# Tuning a minibinder against an Immunity protein 35 domain-containing protein

The target is an Immunity protein 35 domain-containing protein, or possibly one domain of it.

Target sequence: MNVYEVAARLPDISVLRDRCRALAMLEAIVCPEWEFRYYSFDASWAPAKEMASMRDGSGDAYSIVFGPAGAFIRGFDHESPMSPVVVGGLWPGLVDTVPEVFQAHVDEPAFSFDGRLEATFVLWRQHHDDHWRTGTMELPPHAGHRESPDGAELLTILCDPGPNIYLAFAADYYEVALDTVAVSRLWTLHPLDGTTVTALNPDLTLADVRQDAEQTGYPVTHPRTIGQSDPLAGAT

Starting binder: MTREDLERSARYKVYYFELAYEEYEETGDEDEFRRVLKGLKRDLKRLAKNFDSEEEFLEFMAEIAEEVLEE

All structures and changes in binding described here are computed predictions, not measurements.

## 1. V36→I

With V36→I, the design is expected to bind about as well as the starting one. Valine 36, in the binder's second helix, only grazes target G57, and isoleucine does the same. The extra carbon seems to find nothing more to touch, so the starting sequence remains the best design so far.

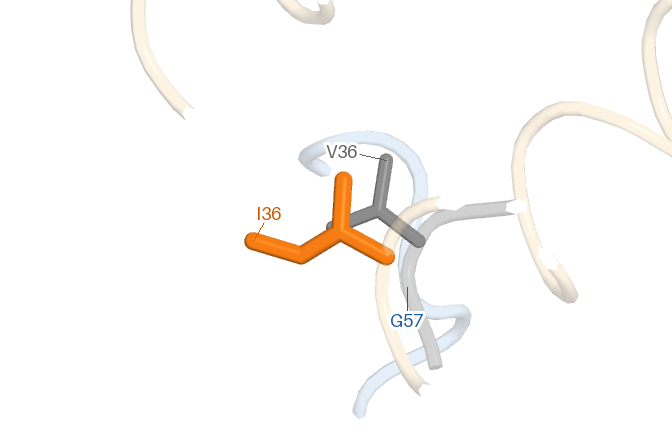
V36→I near target G57, with the old side chain in gray, the new one in orange and the target in blue. Only one of the repeated predictions is pictured each time, with dashes for its possible hydrogen bonds; the text follows the consensus of the predictions, so the two can differ.

## 2. R35→F + G39→I

R35→F + G39→I is expected to give a far weaker binder. Both positions lie in helix 2. Binder R35 rests against target E35 but sits near the like charge of target R55, while binder G39 lightly brushes target D56, G57, S58 and Y173.

The variant cannot be placed reliably on the target, so its contacts are unknown. Glycine has no side chain, and a branched isoleucine may not fit in its place, but this pair alone cannot show which swap is responsible. Neither is kept.

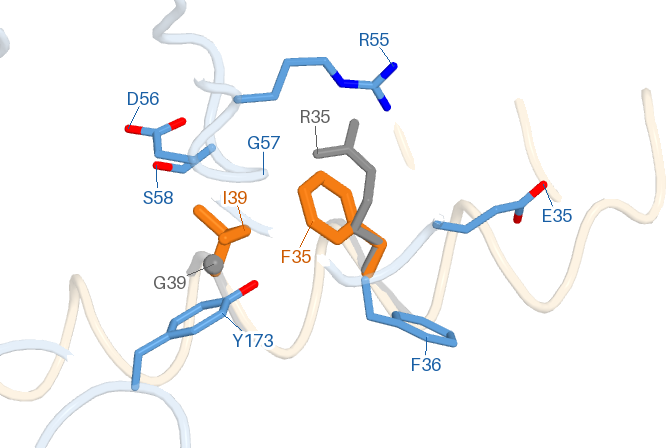
R35→F + G39→I laid onto the earlier design's pose, with target E35, F36, R55 to S58 and Y173.

## 3. K38→L

A much weaker binder is expected from K38→L. Binder K38, in helix 2, lies against target Y173 and Y174 and hydrogen bonds to the backbone of Y173. Lysine suits such a site because its carbon chain can cover aromatic rings while its amine reaches a backbone oxygen. Leucine is shorter and has no polar tip, which may explain why no dependable bound structure emerges. K38 stays.

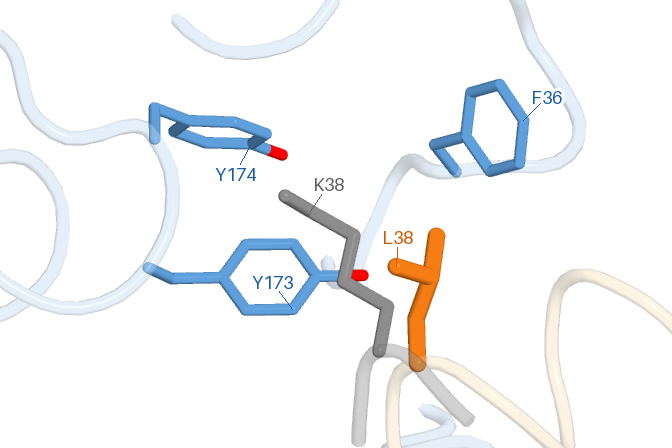
K38→L with target F36, Y173 and Y174.

## 4. S9→D

The S9→D design is expected to be a far weaker binder. In helix 1, binder S9 hydrogen bonds to target E79. Aspartate replaces a neutral hydrogen bond donor with a negative charge beside that glutamate. Repulsion is a likely cause, although the variant's position is too uncertain to show it directly. The serine is retained.

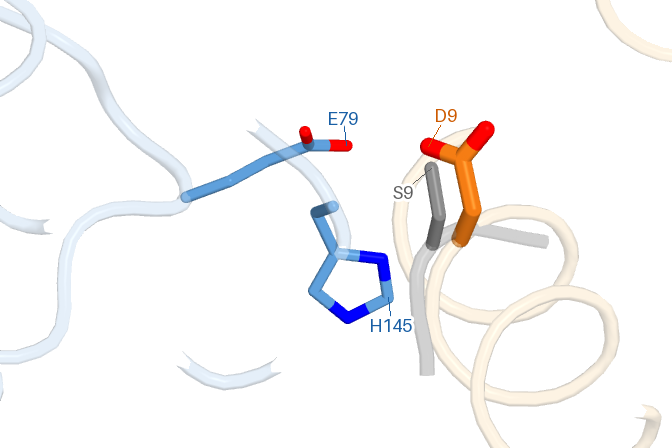
S9→D with target E79 and H145.

## 5. D5→T + Y16→H

Together, D5→T + Y16→H are expected to make a much weaker binder. These helix 1 residues touch different target loops: binder D5 meets target G144, and binder Y16 covers target S58 and G59. Glycine leaves the backbone exposed, offering a surface that a broad tyrosine ring may cover better than histidine. With no trustworthy model of the new complex, however, the loss cannot be assigned to either swap. Both are dropped.

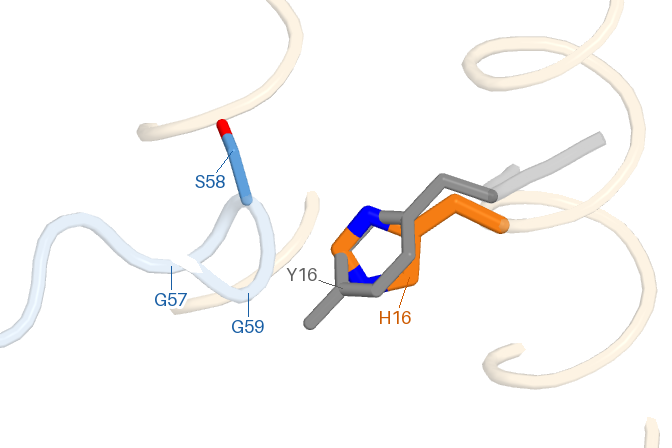
Y16→H with target G57, S58 and G59.

## 6. G39→Q

G39→Q is expected to yield a far weaker binder. Binder G39 sits where helix 2 passes close to target D56, G57, S58 and Y173, and with glutamine there the binder finds no convincing placement.

A polar, flexible side chain thus fares as poorly as the pair containing hydrophobic isoleucine in design 2. The simplest inference is a lack of room, since a residue with only faint contacts can still matter by letting a helix approach closely. The starting sequence is still the best design so far.

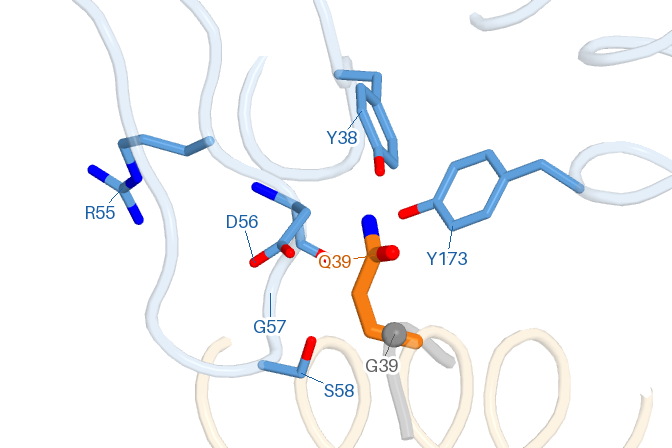
G39→Q laid onto the earlier design's pose, among target Y38, R55 to S58 and Y173.

## 7. R8→Y

With R8→Y, the design is expected to be a far stronger binder. Arginine at this helix 1 position makes no lasting contact with the target. Tyrosine settles against target E79, A143 and G144 and hydrogen bonds to the E79 backbone. Next door, binder S9 gains hydrogen bonds to the side chain and backbone of target H145.

A rigid ring with a hydroxyl tip appears well suited to bridging these two target loops, and it may steady its neighbor too. This becomes the best design so far, and Y8 is carried forward.

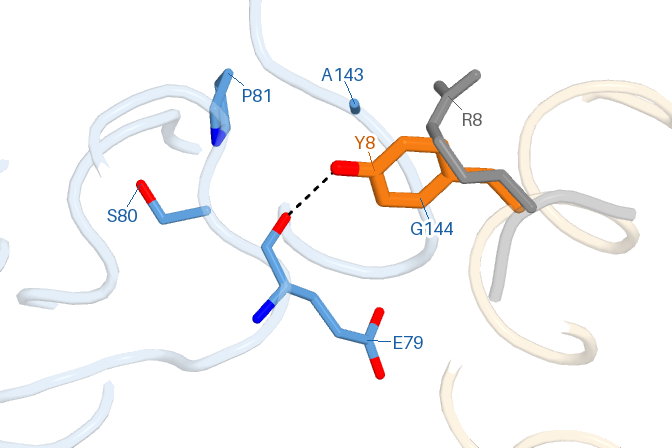
R8→Y with target E79, S80, P81, A143 and G144.

## 8. D31→K + R42→Y

A stronger binder is expected from D31→K + R42→Y. In helix 2, binder D31 places a negative charge near target E35, whereas lysine lies along that glutamate and forms a salt bridge with it.

Farther along the helix, binder R42 hydrogen bonds to target Y38, touches target F169 and Y173, and pairs its charge with target D172. Tyrosine gives up the polar bonds but nestles against the same, largely aromatic patch. Binder K49 also gains a salt bridge to target D172 as binder K45 loses its own. Charge matching, aromatic contact or both could explain the gain. Both swaps join the best design so far.

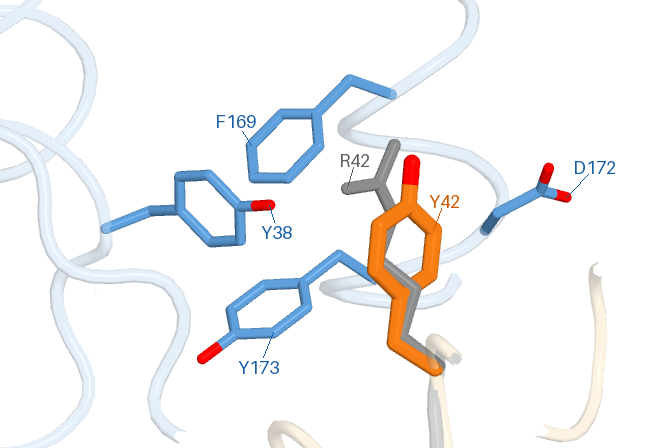
R42→Y with target Y38, F169, D172 and Y173.

## 9. V36→N + D43→Y

The V36→N + D43→Y design is expected to be a weaker binder. In helix 2, binder N36 turns valine's faint touch on target G57 into a hydrogen bond to its backbone. Binder Y43 reaches target H145 and removes aspartate's like-charge encounter with target D56, but forfeits its hydrogen bond to target S58. Binder K13 now bonds to that serine instead.

The contacts look like a fair trade and do not clearly explain the decline. New hydrogen bonds need not pay, because polar groups must give up water to form them. Neither swap is kept.

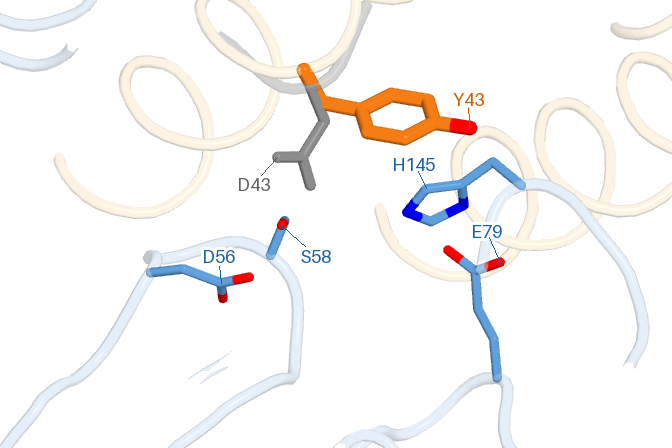
D43→Y with target D56, S58, E79 and H145.

## 10. R35→F

On its own, R35→F is expected to produce a stronger binder. The binder's arginine touches target E35, F36 and R55, bringing positive charges together. Phenylalanine removes that repulsion and spreads across target F36, R37, R55, D56 and G57, while binder E32 gains a salt bridge to target R55. These gains apparently outweigh the lost contacts of binder K38 with target F36 and of binder Y42 with target Y38.

F35 enters the best design so far. Although the surrounding sequence has changed since design 2, this result and design 6 point to G39→I as the likely problem there.

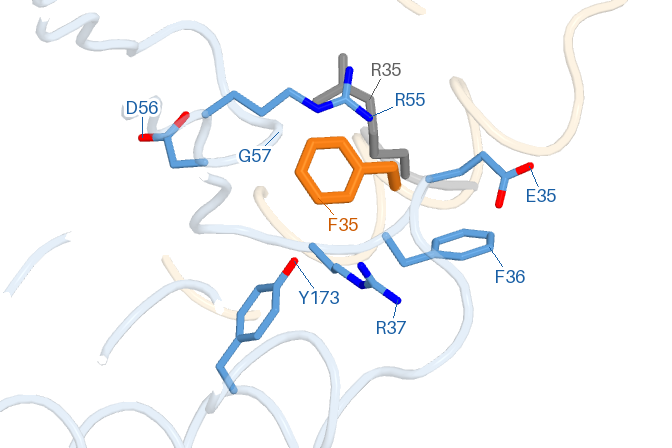
R35→F with target E35 to R37, R55 to G57 and Y173.

## 11. Y12→H + F35→L

Y12→H + F35→L is expected to give a weaker binder. In helix 1, binder H12 keeps tyrosine's contacts with target H78 and E79. In helix 2, binder L35 still meets target F36, R55 and G57 but no longer reaches R37 or D56. The smaller footprint suggests that leucine cannot cover this surface as a flat ring does, though the pair does not separate the two effects. Both swaps are set aside.

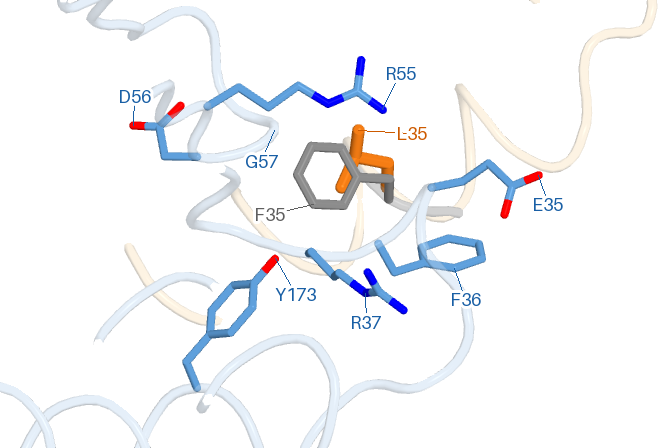
F35→L with target E35 to R37, R55 to G57 and Y173.

## 12. S9→Y + K31→I

A far weaker binder is expected with S9→Y + K31→I. Binder Y9 still touches target H145 but lacks serine's hydrogen bonds to it and to target E79. Its neighbor, binder Y8, loses its hold on target E79 and A143, perhaps displaced by the added bulk. Binder I31 stays against target E35, yet gives up lysine's salt bridges to target E33 and E35 and its contact with target F36.

New contacts from binder K13, Y16 and F35 evidently do not compensate. Either swap could be costly, and neither is adopted.

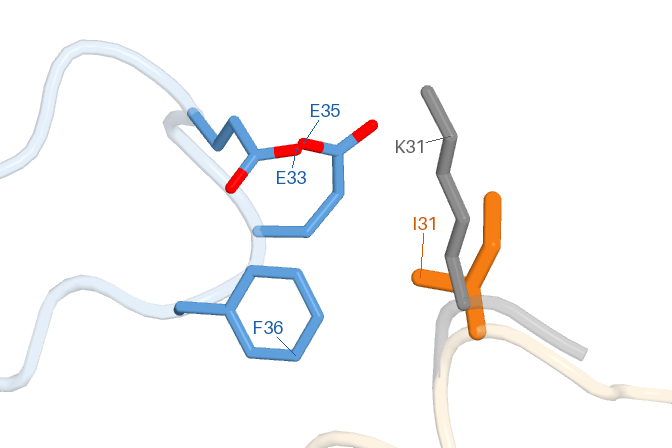
K31→I with target E33, E35 and F36.

## 13. Y12→I

Y12→I is expected to make the design a weaker binder. Both side chains touch target H78 and E79 from helix 1, so the contact partners do not explain the difference. A flat ring may fit that surface better than a branched aliphatic group. The best design so far keeps Y12.

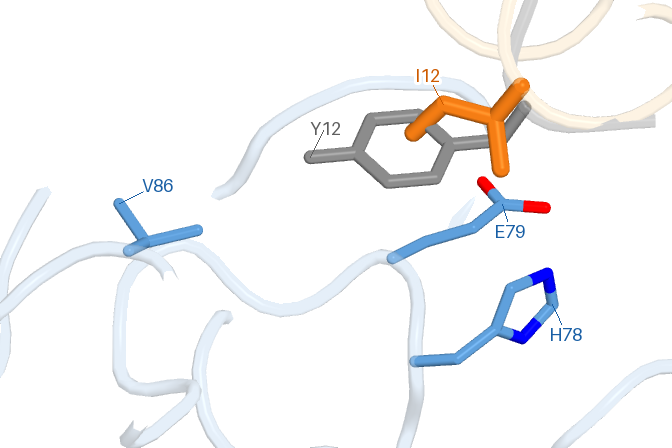
Y12→I with target H78, E79 and V86.

## 14. Y12→H

With Y12→H alone, binding is expected to stay about the same. Histidine preserves the contacts with target H78 and E79. Its tolerance here, where isoleucine is costly, supports a preference for a flat ring. It also implicates F35→L as the main source of the loss in design 11. With no clear gain, binder Y12 stays.

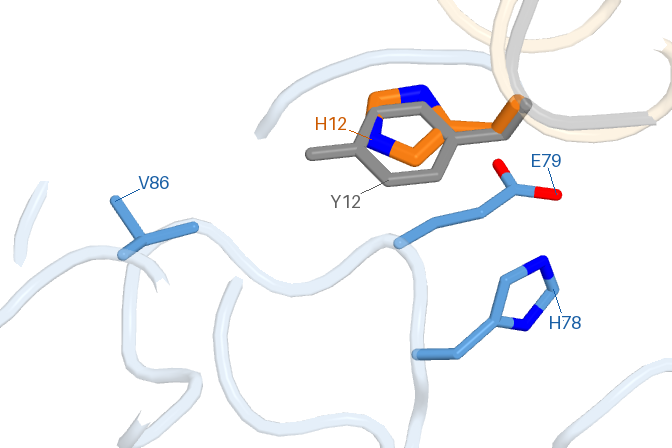
Y12→H with target H78, E79 and V86.

## 15. D5→I

The D5→I design is expected to be a much weaker binder. Near the start of helix 1, binder D5 sits against target G144, whereas isoleucine only skims target E79, P81 and A143. Binder Y8 loses its hydrogen bond to the target E79 backbone and its contacts with target A143 and G144, meeting target V86 instead. Binder M1 and S9 pick up contacts with target G144 and E79, respectively.

This pattern suggests that the helix shifts and pulls Y8 from its seat. The swap is not kept.

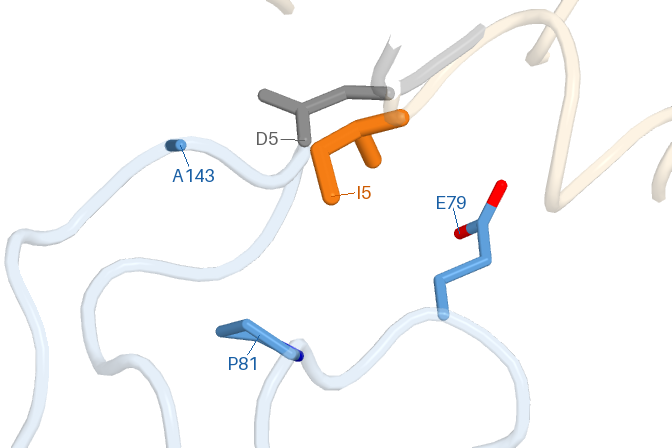
D5→I with target E79, P81 and A143, the old binder laid onto the new pose.

## The resulting binder

The best design overall is design 10, which carries R8→Y + D31→K + R35→F + R42→Y. It is expected to be a far stronger binder than the starting sequence, and its interface is modelled with confidence.

Final sequence: MTREDLEYSARYKVYYFELAYEEYEETGDEKEFRFVLKGLKYDLKRLAKNFDSEEEFLEFMAEIAEEVLEE

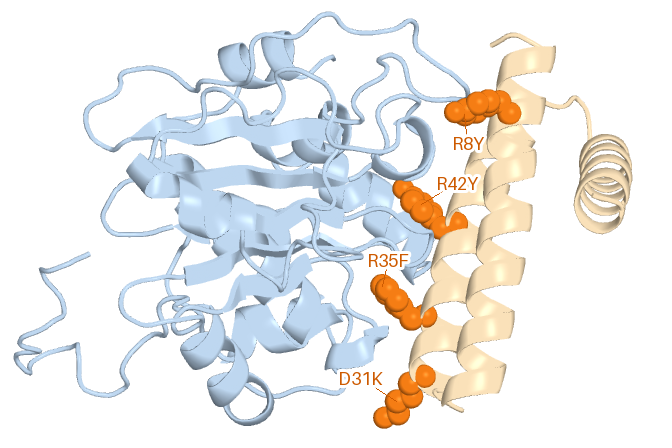
The whole final complex, with the target in pale blue, the binder in pale orange and side chains that differ from the start as orange spheres.

## What this target wants

On binder helix 1, the predictions favor tyrosine at position 8, bridging target E79 and the loop containing A143 and G144. Beside it they favor a small hydrogen bond donor, serine, at position 9 for target E79 and H145. Aspartate at position 5 appears to help keep this arrangement in place, and position 12 prefers a flat ring, either tyrosine or histidine.

On helix 2, they favor phenylalanine at position 35 against target F36 and the stretch from R55 to G57, lysine at 38 against target Y173, and glycine at 39, where space seems tight. Lysine at 31, facing target E33 and E35, and tyrosine at 42, facing target F169 and Y173, are favored as a pair.

The predictions argue against bulk at binder position 39, negative charge at 9, isoleucine at 5 or 12, and leucine at 38 and probably at 35. They also disfavor arginine at 35, next to target R55. Overall, they favor aromatic rings laid over the target's loops and aromatic patches, with complementary charges nearby and small residues preserved where the two proteins come close.